User: The target is a DUF4325 domain-containing protein from Pseudomonadota, possibly just one domain of it.

Target sequence: MAVQKVLNIAKDFSRYPAGRVVTDGPYSGQGFREEFLVPAMEAGEKFTIDLDGTRGYGSSFLEEAFGGLVREGYSSEKILSLLTFQTNDESLIIEIREYIKDA

Starting minibinder: SIREEALKELRKIIEDHKDDFKKARPKNVADVIDVVIKLAHYSKKFKKLIEKIAKEKGIEDPFEALAEFIYDNEEEVLKWADEILQ

Predicted starting complex, target first:
């Protein structure tokens, strides 16, 4: 398939992403990573992650979701080759890329 | 009102655990929610007040109700955070 898939966090996961681990609640960074990101990494499929439409993002959510991929063993280079980010708040892209590079 | 009582209880929870709140260093409302979801376990009264607010608004998911409550009162909550972090 040549068409890059789009994952909209607000529509596909939650308008209120929050928390680090699954014991924090149903919309944690760990939960998002395990349900959506790990399967995408294992499939080798390119995804656009649309960050718009939520009420906001906390640092714990973002770090666990994306930095957590590195801790699971995926290289920063592979993660960034498969994930592209779309948002009206480009500071989120910078923050997420920092978590992926610094994890 | 139920909202005012829930705000009083939320502030009490934050003050009773302010060292945990300071350690988290919340920068925005979403960061505050991250801390509060952990601290809310210490108050059954707060949880019941949120359940009542959820019922009034027709929100079935307690997590969504808590998040929406905090966002709906963000000015007061961010003011408390600033006071604690000084």
């Amino acid at each position: 398939m040549a068409v890059q898939k789009v994952l909209n966090i607000a529509k596909d996961f939650s308008r209120y992403p929050a928390g680090r681990v699954v014991t924090d609640g149903p919309y944690s960074g760990q939960g998002f990573r395990e349900e959506f990101l790990v399967p995408a990494m294992e499939a080798g499929e390119k995804f656009t992650i649309d960050l718009d439409g939520t009420r906001g993002y906390g640092s714990s959510f973002l770090e666990e979701a994306f930095g957590g991929l590195v801790r699971e063993g995926y290289s920063s280079e592979k993660i960034l080759s498969l994930l592209t980010f779309q948002t009206n708040d480009e500071s989120l892209i910078i923050e997420i890329r920092e978590y992926i590079k610094d994890a | 009102s139920i909202r005012e009582e829930a705000l009083k209880e939320l502030r009490k929870i934050i003050e009773d655990h302010k060292d945990d709140f300071k350690k988290a260093r919340p920068k925005n409302v979403a960061d505050v929610i991250d801390v509060v979801i952990k601290l809310a376990h210490y108050s059954k009264k707060f949880k019941k007040l949120i359940e009542k607010i959820a019922k009034e608004k027709g929100i079935e998911d307690p997590f969504e109700a808590l998040a929406e409550f905090i966002y709906d009162n963000e000015e007061e909550v961010l003011k408390w955070a600033d006071e604690i972090l000084q």

Where is the site?

Model: It spans the target's loop residues Tyr16, Ala18, Gly19, Gly25 to Tyr27 and Arg55 to Gly58, plus helical Asp24 and Ser59 to Phe61. The binder faces it mainly with helices 3 and 5. All structures and binding changes here are computed, not measured. Each round mutates the reference, meaning the best binder so far.

User: First is N28S+K38E. Binder Asn28, in a loop, hydrogen-bonds to target Tyr57's backbone, while Lys38 in helix 3 grazes target Asp24. Briefly, how does binding change?

Model: The pair erodes predicted binding. Ser28 holds no steady contact, and Glu38 puts a negative charge beside target Asp24. Either the lost bond or repulsion could be responsible.

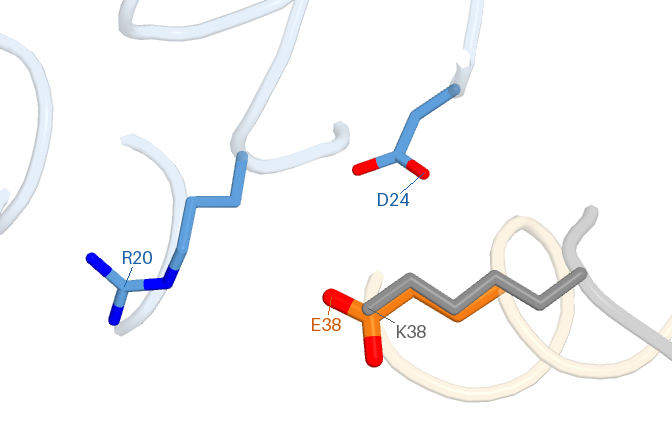
K38E near target Arg20 and Asp24, with the old side chain gray, the new one orange and target residues blue. Only one of the repeated predictions is pictured each time, with dashes for its possible hydrogen bonds; the text counts only contacts that most of the models share.

User: Tell me what D34E+E64I does to affinity. Binder Asp34 in helix 3 bonds to target Gly19's backbone, and Glu64 in helix 5 rests against target Tyr16.

Model: It raises predicted affinity greatly, making this the reference. Glu34 hydrogen-bonds to the backbone of target Gly19, Ser60 and Phe61, and to Ser60's side chain. Ile64 lies against target Tyr16 and Tyr27. Longer reach and a nonpolar partner for the rings may both help, but this round cannot separate them.

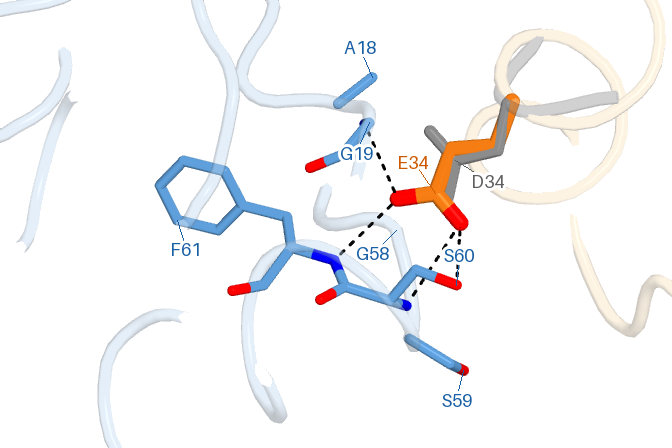
D34E with target Ala18, Gly19 and Gly58 to Phe61.

User: How would E34D+A67L change engagement? Binder Glu34 holds that network, and Ala67 in helix 5 touches target Tyr16.

Model: Modelled engagement is about unchanged, so the reference stays. Asp34 keeps only the hydrogen bond to target Gly19, while Leu67 still meets target Tyr16. A loss at one position could be masking a gain at the other.

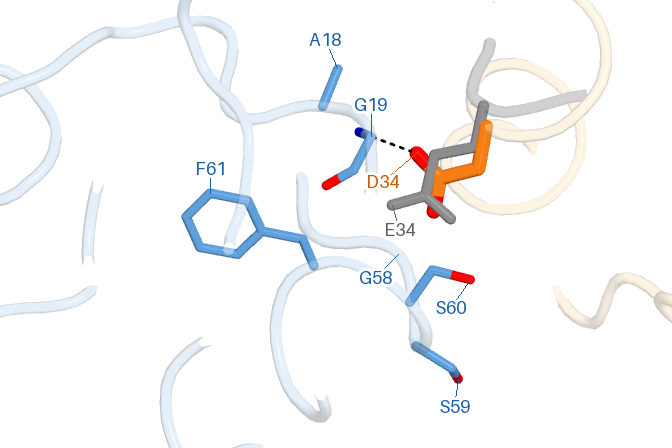
E34D with target Ala18, Gly19 and Gly58 to Phe61.

User: Binder Glu68 in helix 5 leans on target Tyr16 and hydrogen-bonds to it. Is E68R good or bad news?

Model: Bad news: predicted binding suffers badly. Arg68 still touches the ring but loses the bond, suggesting that this tyrosine prefers an acceptor such as a carboxylate.

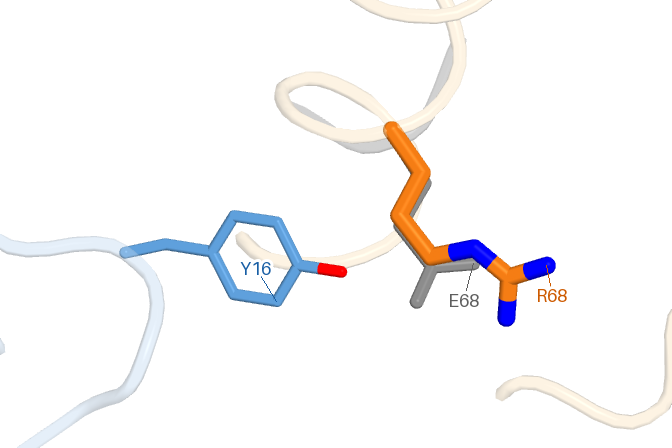
E68R beside target Tyr16.

User: Explain how E34I changes binding, given binder Glu34's bonds to target Gly19, Ser60 and Phe61.

Model: It sharply erodes computed binding. Ile34 contacts target Ala18, Gly19 and Asp24, but its side chain cannot hydrogen-bond. New salt bridges from binder Glu68 and Asp72 to target Arg55 apparently cannot compensate.

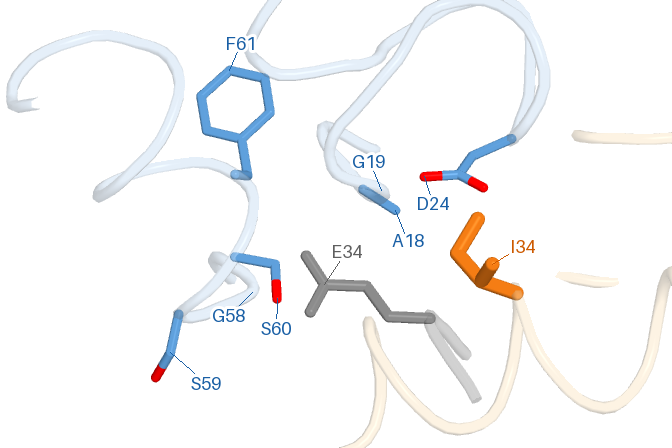
E34I with target Ala18, Gly19, Asp24 and Gly58 to Phe61.

User: Binder Ala67 sits against target Tyr16. What does A67G do to affinity?

Model: It lowers expected affinity steeply. Gly67 hardly reaches the ring. Removing the methyl group probably leaves a gap, and glycine may also loosen the helix.

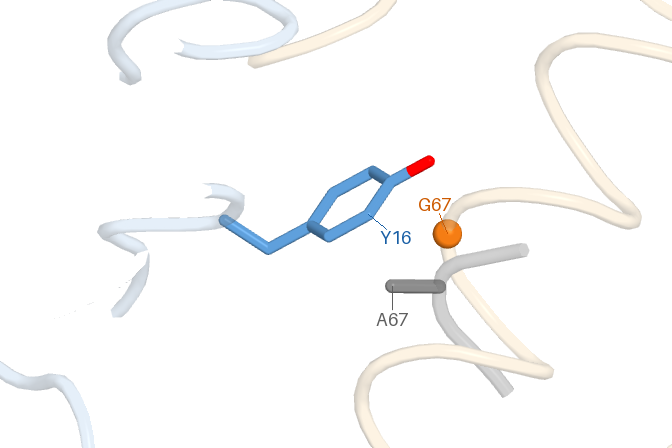
A67G beside target Tyr16.

User: How would D31E+K38R affect engagement? In helix 3, binder Asp31 bonds to target Ser59's backbone and side chain, and Lys38 now forms a salt bridge with target Asp24.

Model: It greatly weakens modelled engagement. Both longer residues keep those interactions, but binder Glu34 loses its bonds to target Ser60. The extra length may disturb that neighboring network, though neither mutation is isolated.

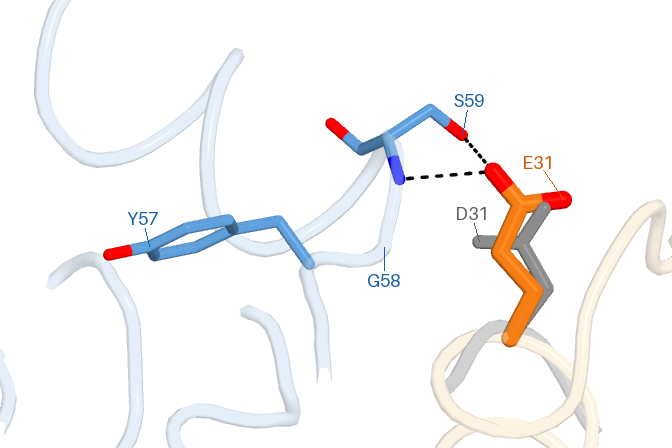
D31E with target Tyr57, Gly58 and Ser59.

User: Binder Asn28 now only brushes target Tyr57, and Asp31 bonds to target Ser59. Is N28Q+D31Y good news or bad?

Model: Very bad: predicted binding collapses, and the binder cannot be placed reliably. A bulky ring may not fit where aspartate meets the target backbone, but Gln28 could contribute too.

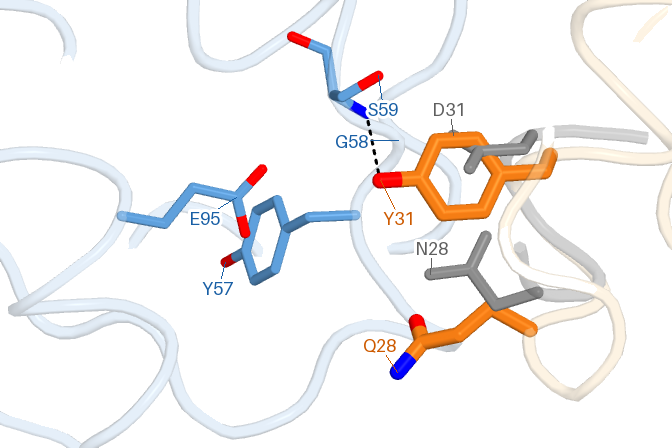
N28Q+D31Y with target Tyr57, Gly58, Ser59 and Glu95.

User: E34K+Y71R replaces binder Glu34, with its backbone bonds, and Tyr71 in helix 5, which lies against target Tyr16 and Arg55. How does binding respond?

Model: Computed binding erodes severely, with no trustworthy arrangement of the complex. Lysine cannot accept backbone hydrogen bonds, and Arg71 might repel target Arg55. Both explanations are tentative.

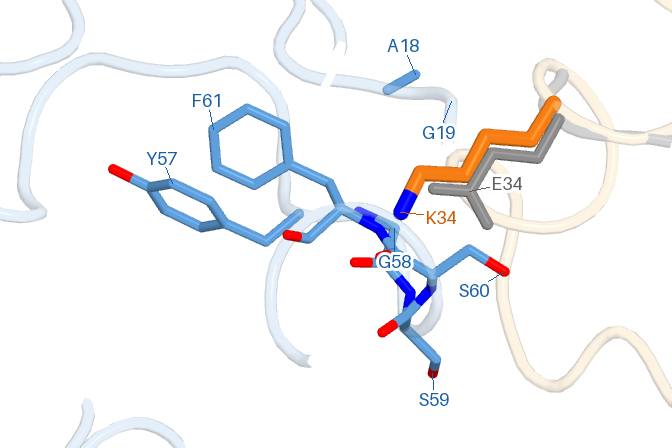
E34K, laid onto the reference pose, with target Ala18, Gly19 and Tyr57 to Phe61.

User: Tell me what Y71E does to affinity, replacing that same ring against target Tyr16 and Arg55.

Model: It lowers predicted affinity substantially, even though Glu71 bonds to target Tyr16 and forms a salt bridge with target Arg55. Binder Asp31 and Glu34 also lose their bonds to the target's serine side chains. The ring's broad surface seems worth more than a charge pair.

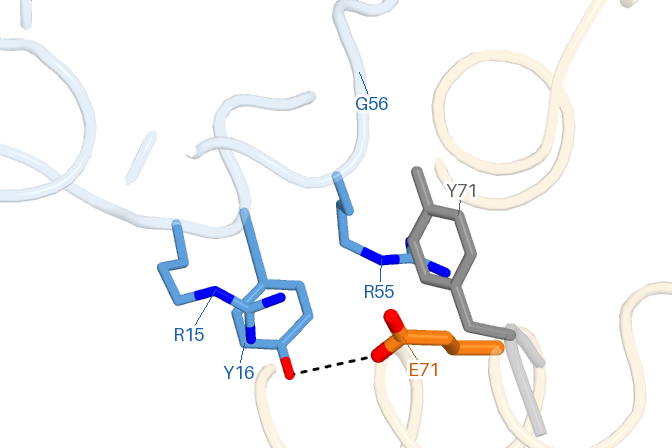
Y71E with target Arg15, Tyr16, Arg55 and Gly56.

User: How would E34D alone change engagement? Binder Glu34 spans target Gly19, Ser60 and Phe61.

Model: It weakens modelled engagement. Asp34 bonds only to target Gly19, so the same charge seems insufficient without the reach. This also suggests that Leu67 offset a loss in round three.

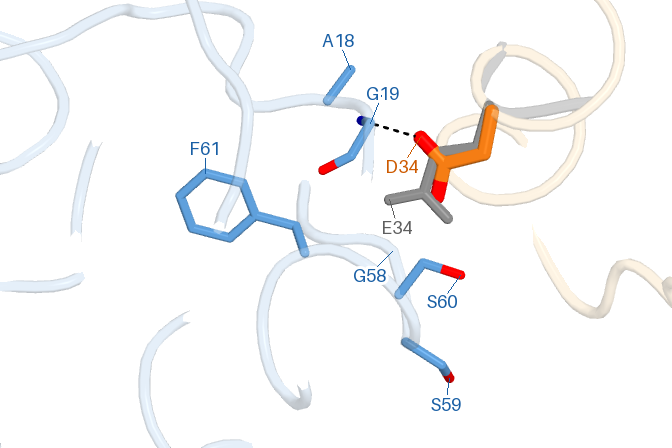
E34D with target Ala18, Gly19 and Gly58 to Phe61.

User: Besides its hydrogen bonds, binder Glu34 nestles against target Ala18 and Gly58. Is E34L good or bad news?

Model: Bad: expected binding falls a long way. Leu34 keeps those two contacts but makes no hydrogen bonds. As with isoleucine, filling the space appears not to be enough.

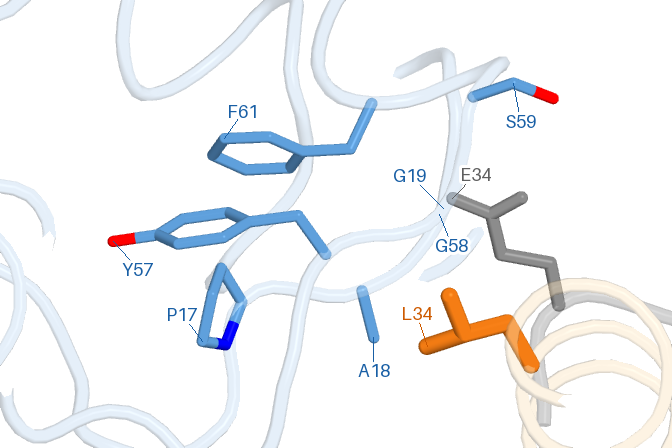
E34L with target Pro17 to Gly19, Tyr57 to Ser59 and Phe61.

User: Explain how D31A+E34Y changes binding. These binder acids bond to target Ser59 and to target Gly19, Ser60 and Phe61, respectively.

Model: It erodes predicted binding heavily, leaving the binder's position uncertain. Losing both carboxylates plausibly removes its polar anchor, though their separate shares are unknown.

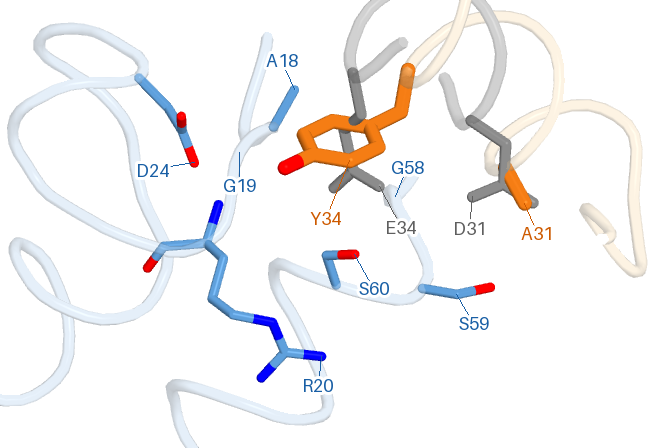
D31A+E34Y, laid onto the reference pose, with target Ala18 to Arg20, Asp24 and Gly58 to Ser60.

User: In helix 3, binder Ala30 touches target Tyr57 and Ile37 touches target Asp24. What does A30H+I37R do to affinity?

Model: It lowers computed affinity drastically, and no dependable pose emerges. Both replacements are larger, so either might crowd the helix away from the target.

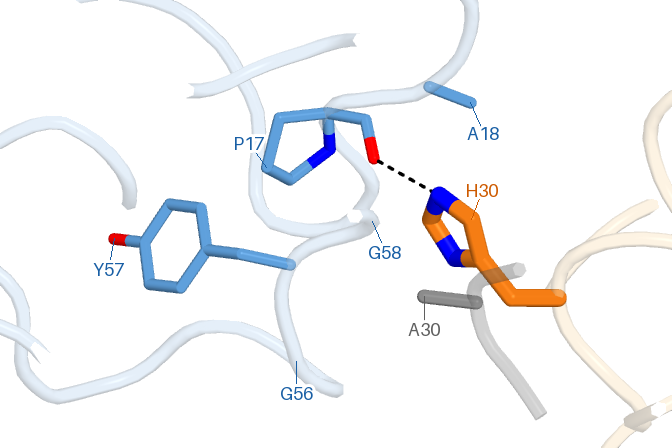
A30H with target Pro17, Ala18 and Gly56 to Gly58.

User: How would F63K+E74D change engagement? Binder Phe63 in helix 5 lies on target Pro26 and Tyr27, while Glu74 has no steady contact.

Model: It weakens predicted engagement greatly. Lys63 keeps target Pro26 but loses Tyr27, and Asp74 just skims target Arg55. Lost aromatic packing is the likelier cause, though it is not tested alone.

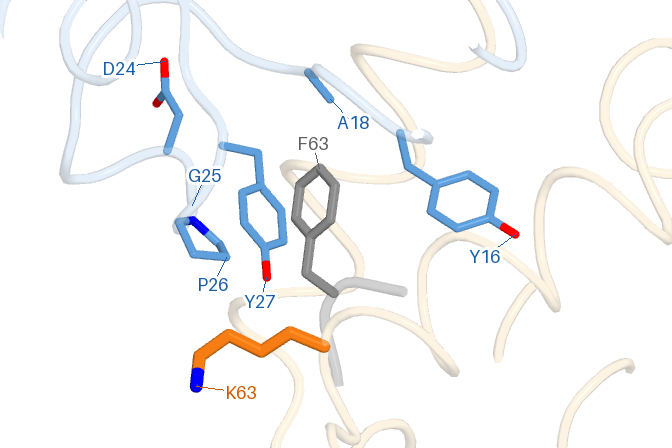
F63K with target Tyr16, Ala18 and Asp24 to Tyr27.

User: Binder Ala30 rests on target Tyr57. Is A30G good or bad news?

Model: Good news: predicted binding rises, and this becomes the reference. Gly30 only grazes target Tyr57 and Gly58, but binder Ile37 now meets target Ala18, and binder Lys38 and His41 press against target Asp24. Removing the methyl may let helix 3 settle differently, although binder Glu34 loses its bond to target Ser60's side chain.

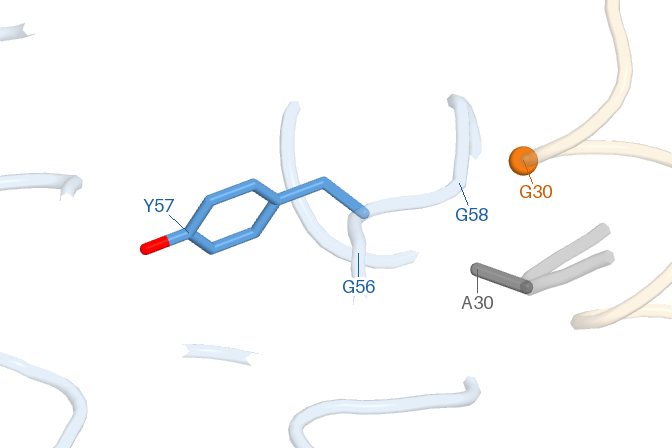
A30G with target Gly56, Tyr57 and Gly58.

User: Explain how I33V+L66F changes binding. Neither binder Ile33 in helix 3 nor Leu66 in helix 5 steadily touches the target.

Model: It boosts modelled binding and is carried forward. Val33 scarcely meets target Ala18, and Phe66 has no steady target contact, so direct contacts don't explain the gain. Repacking inside the binder may help: its Glu34 regains the bond to target Ser60's side chain, and its Phe63 reaches target Ala18.

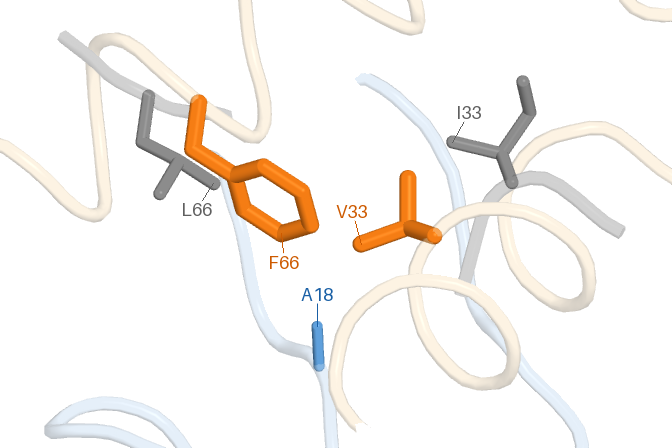
I33V+L66F with target Ala18.

User: Which design is best overall?

Model: The one carrying A30G+I33V+D34E+E64I+L66F. It is predicted to bind far better than the start, with a confidently modelled interface.

Final sequence: SIREEALKELRKIIEDHKDDFKKARPKNVGDVVEVVIKLAHYSKKFKKLIEKIAKEKGIEDPFIAFAEFIYDNEEEVLKWADEILQ

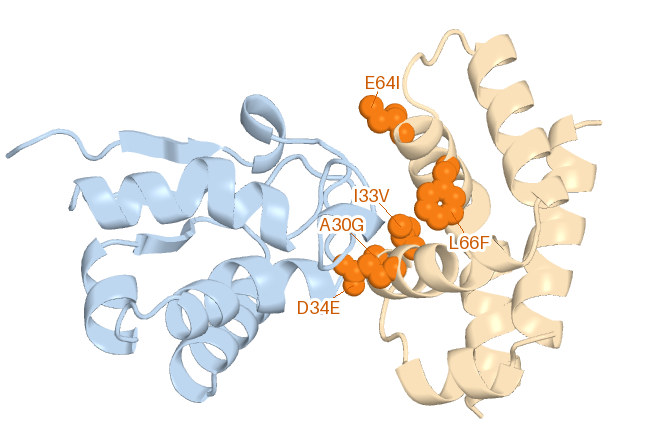
The final complex, with the target pale blue, the binder pale orange and side chains that differ from the start as orange spheres.

User: So what does this target want from a binder?

Model: The predictions favor a polar anchor on helix 3. Binder Glu34 has the reach and acceptor chemistry for the target backbone at Gly19 and Ser59 to Phe61. Around it, the best design has Asp31 bonding to target Ser59, Ile37 against target Ala18 and Asp24, Lys38 pairing with that aspartate, and glycine at 30.

On helix 5, they favor close packing around the target's tyrosines: binder Phe63 on target Pro26 and Tyr27, Ile64 touching target Tyr16 and Tyr27, and Ala67 and Tyr71 on target Tyr16, with binder Glu68 accepting its hydrogen bond. Binder Asp61 bonds to target Tyr27 and Asp72 pairs with target Arg55, though neither is tested. Val33 and Phe66 are supported only as a pair.

They disfavor shorter or nonpolar side chains at binder position 34, glycine at 67, arginine at 68 and glutamate at 71. Evidence from paired mutations also warns, less firmly, against extra bulk at 30, 31 and 37, an acid at 38, and lysine at 34 or 63.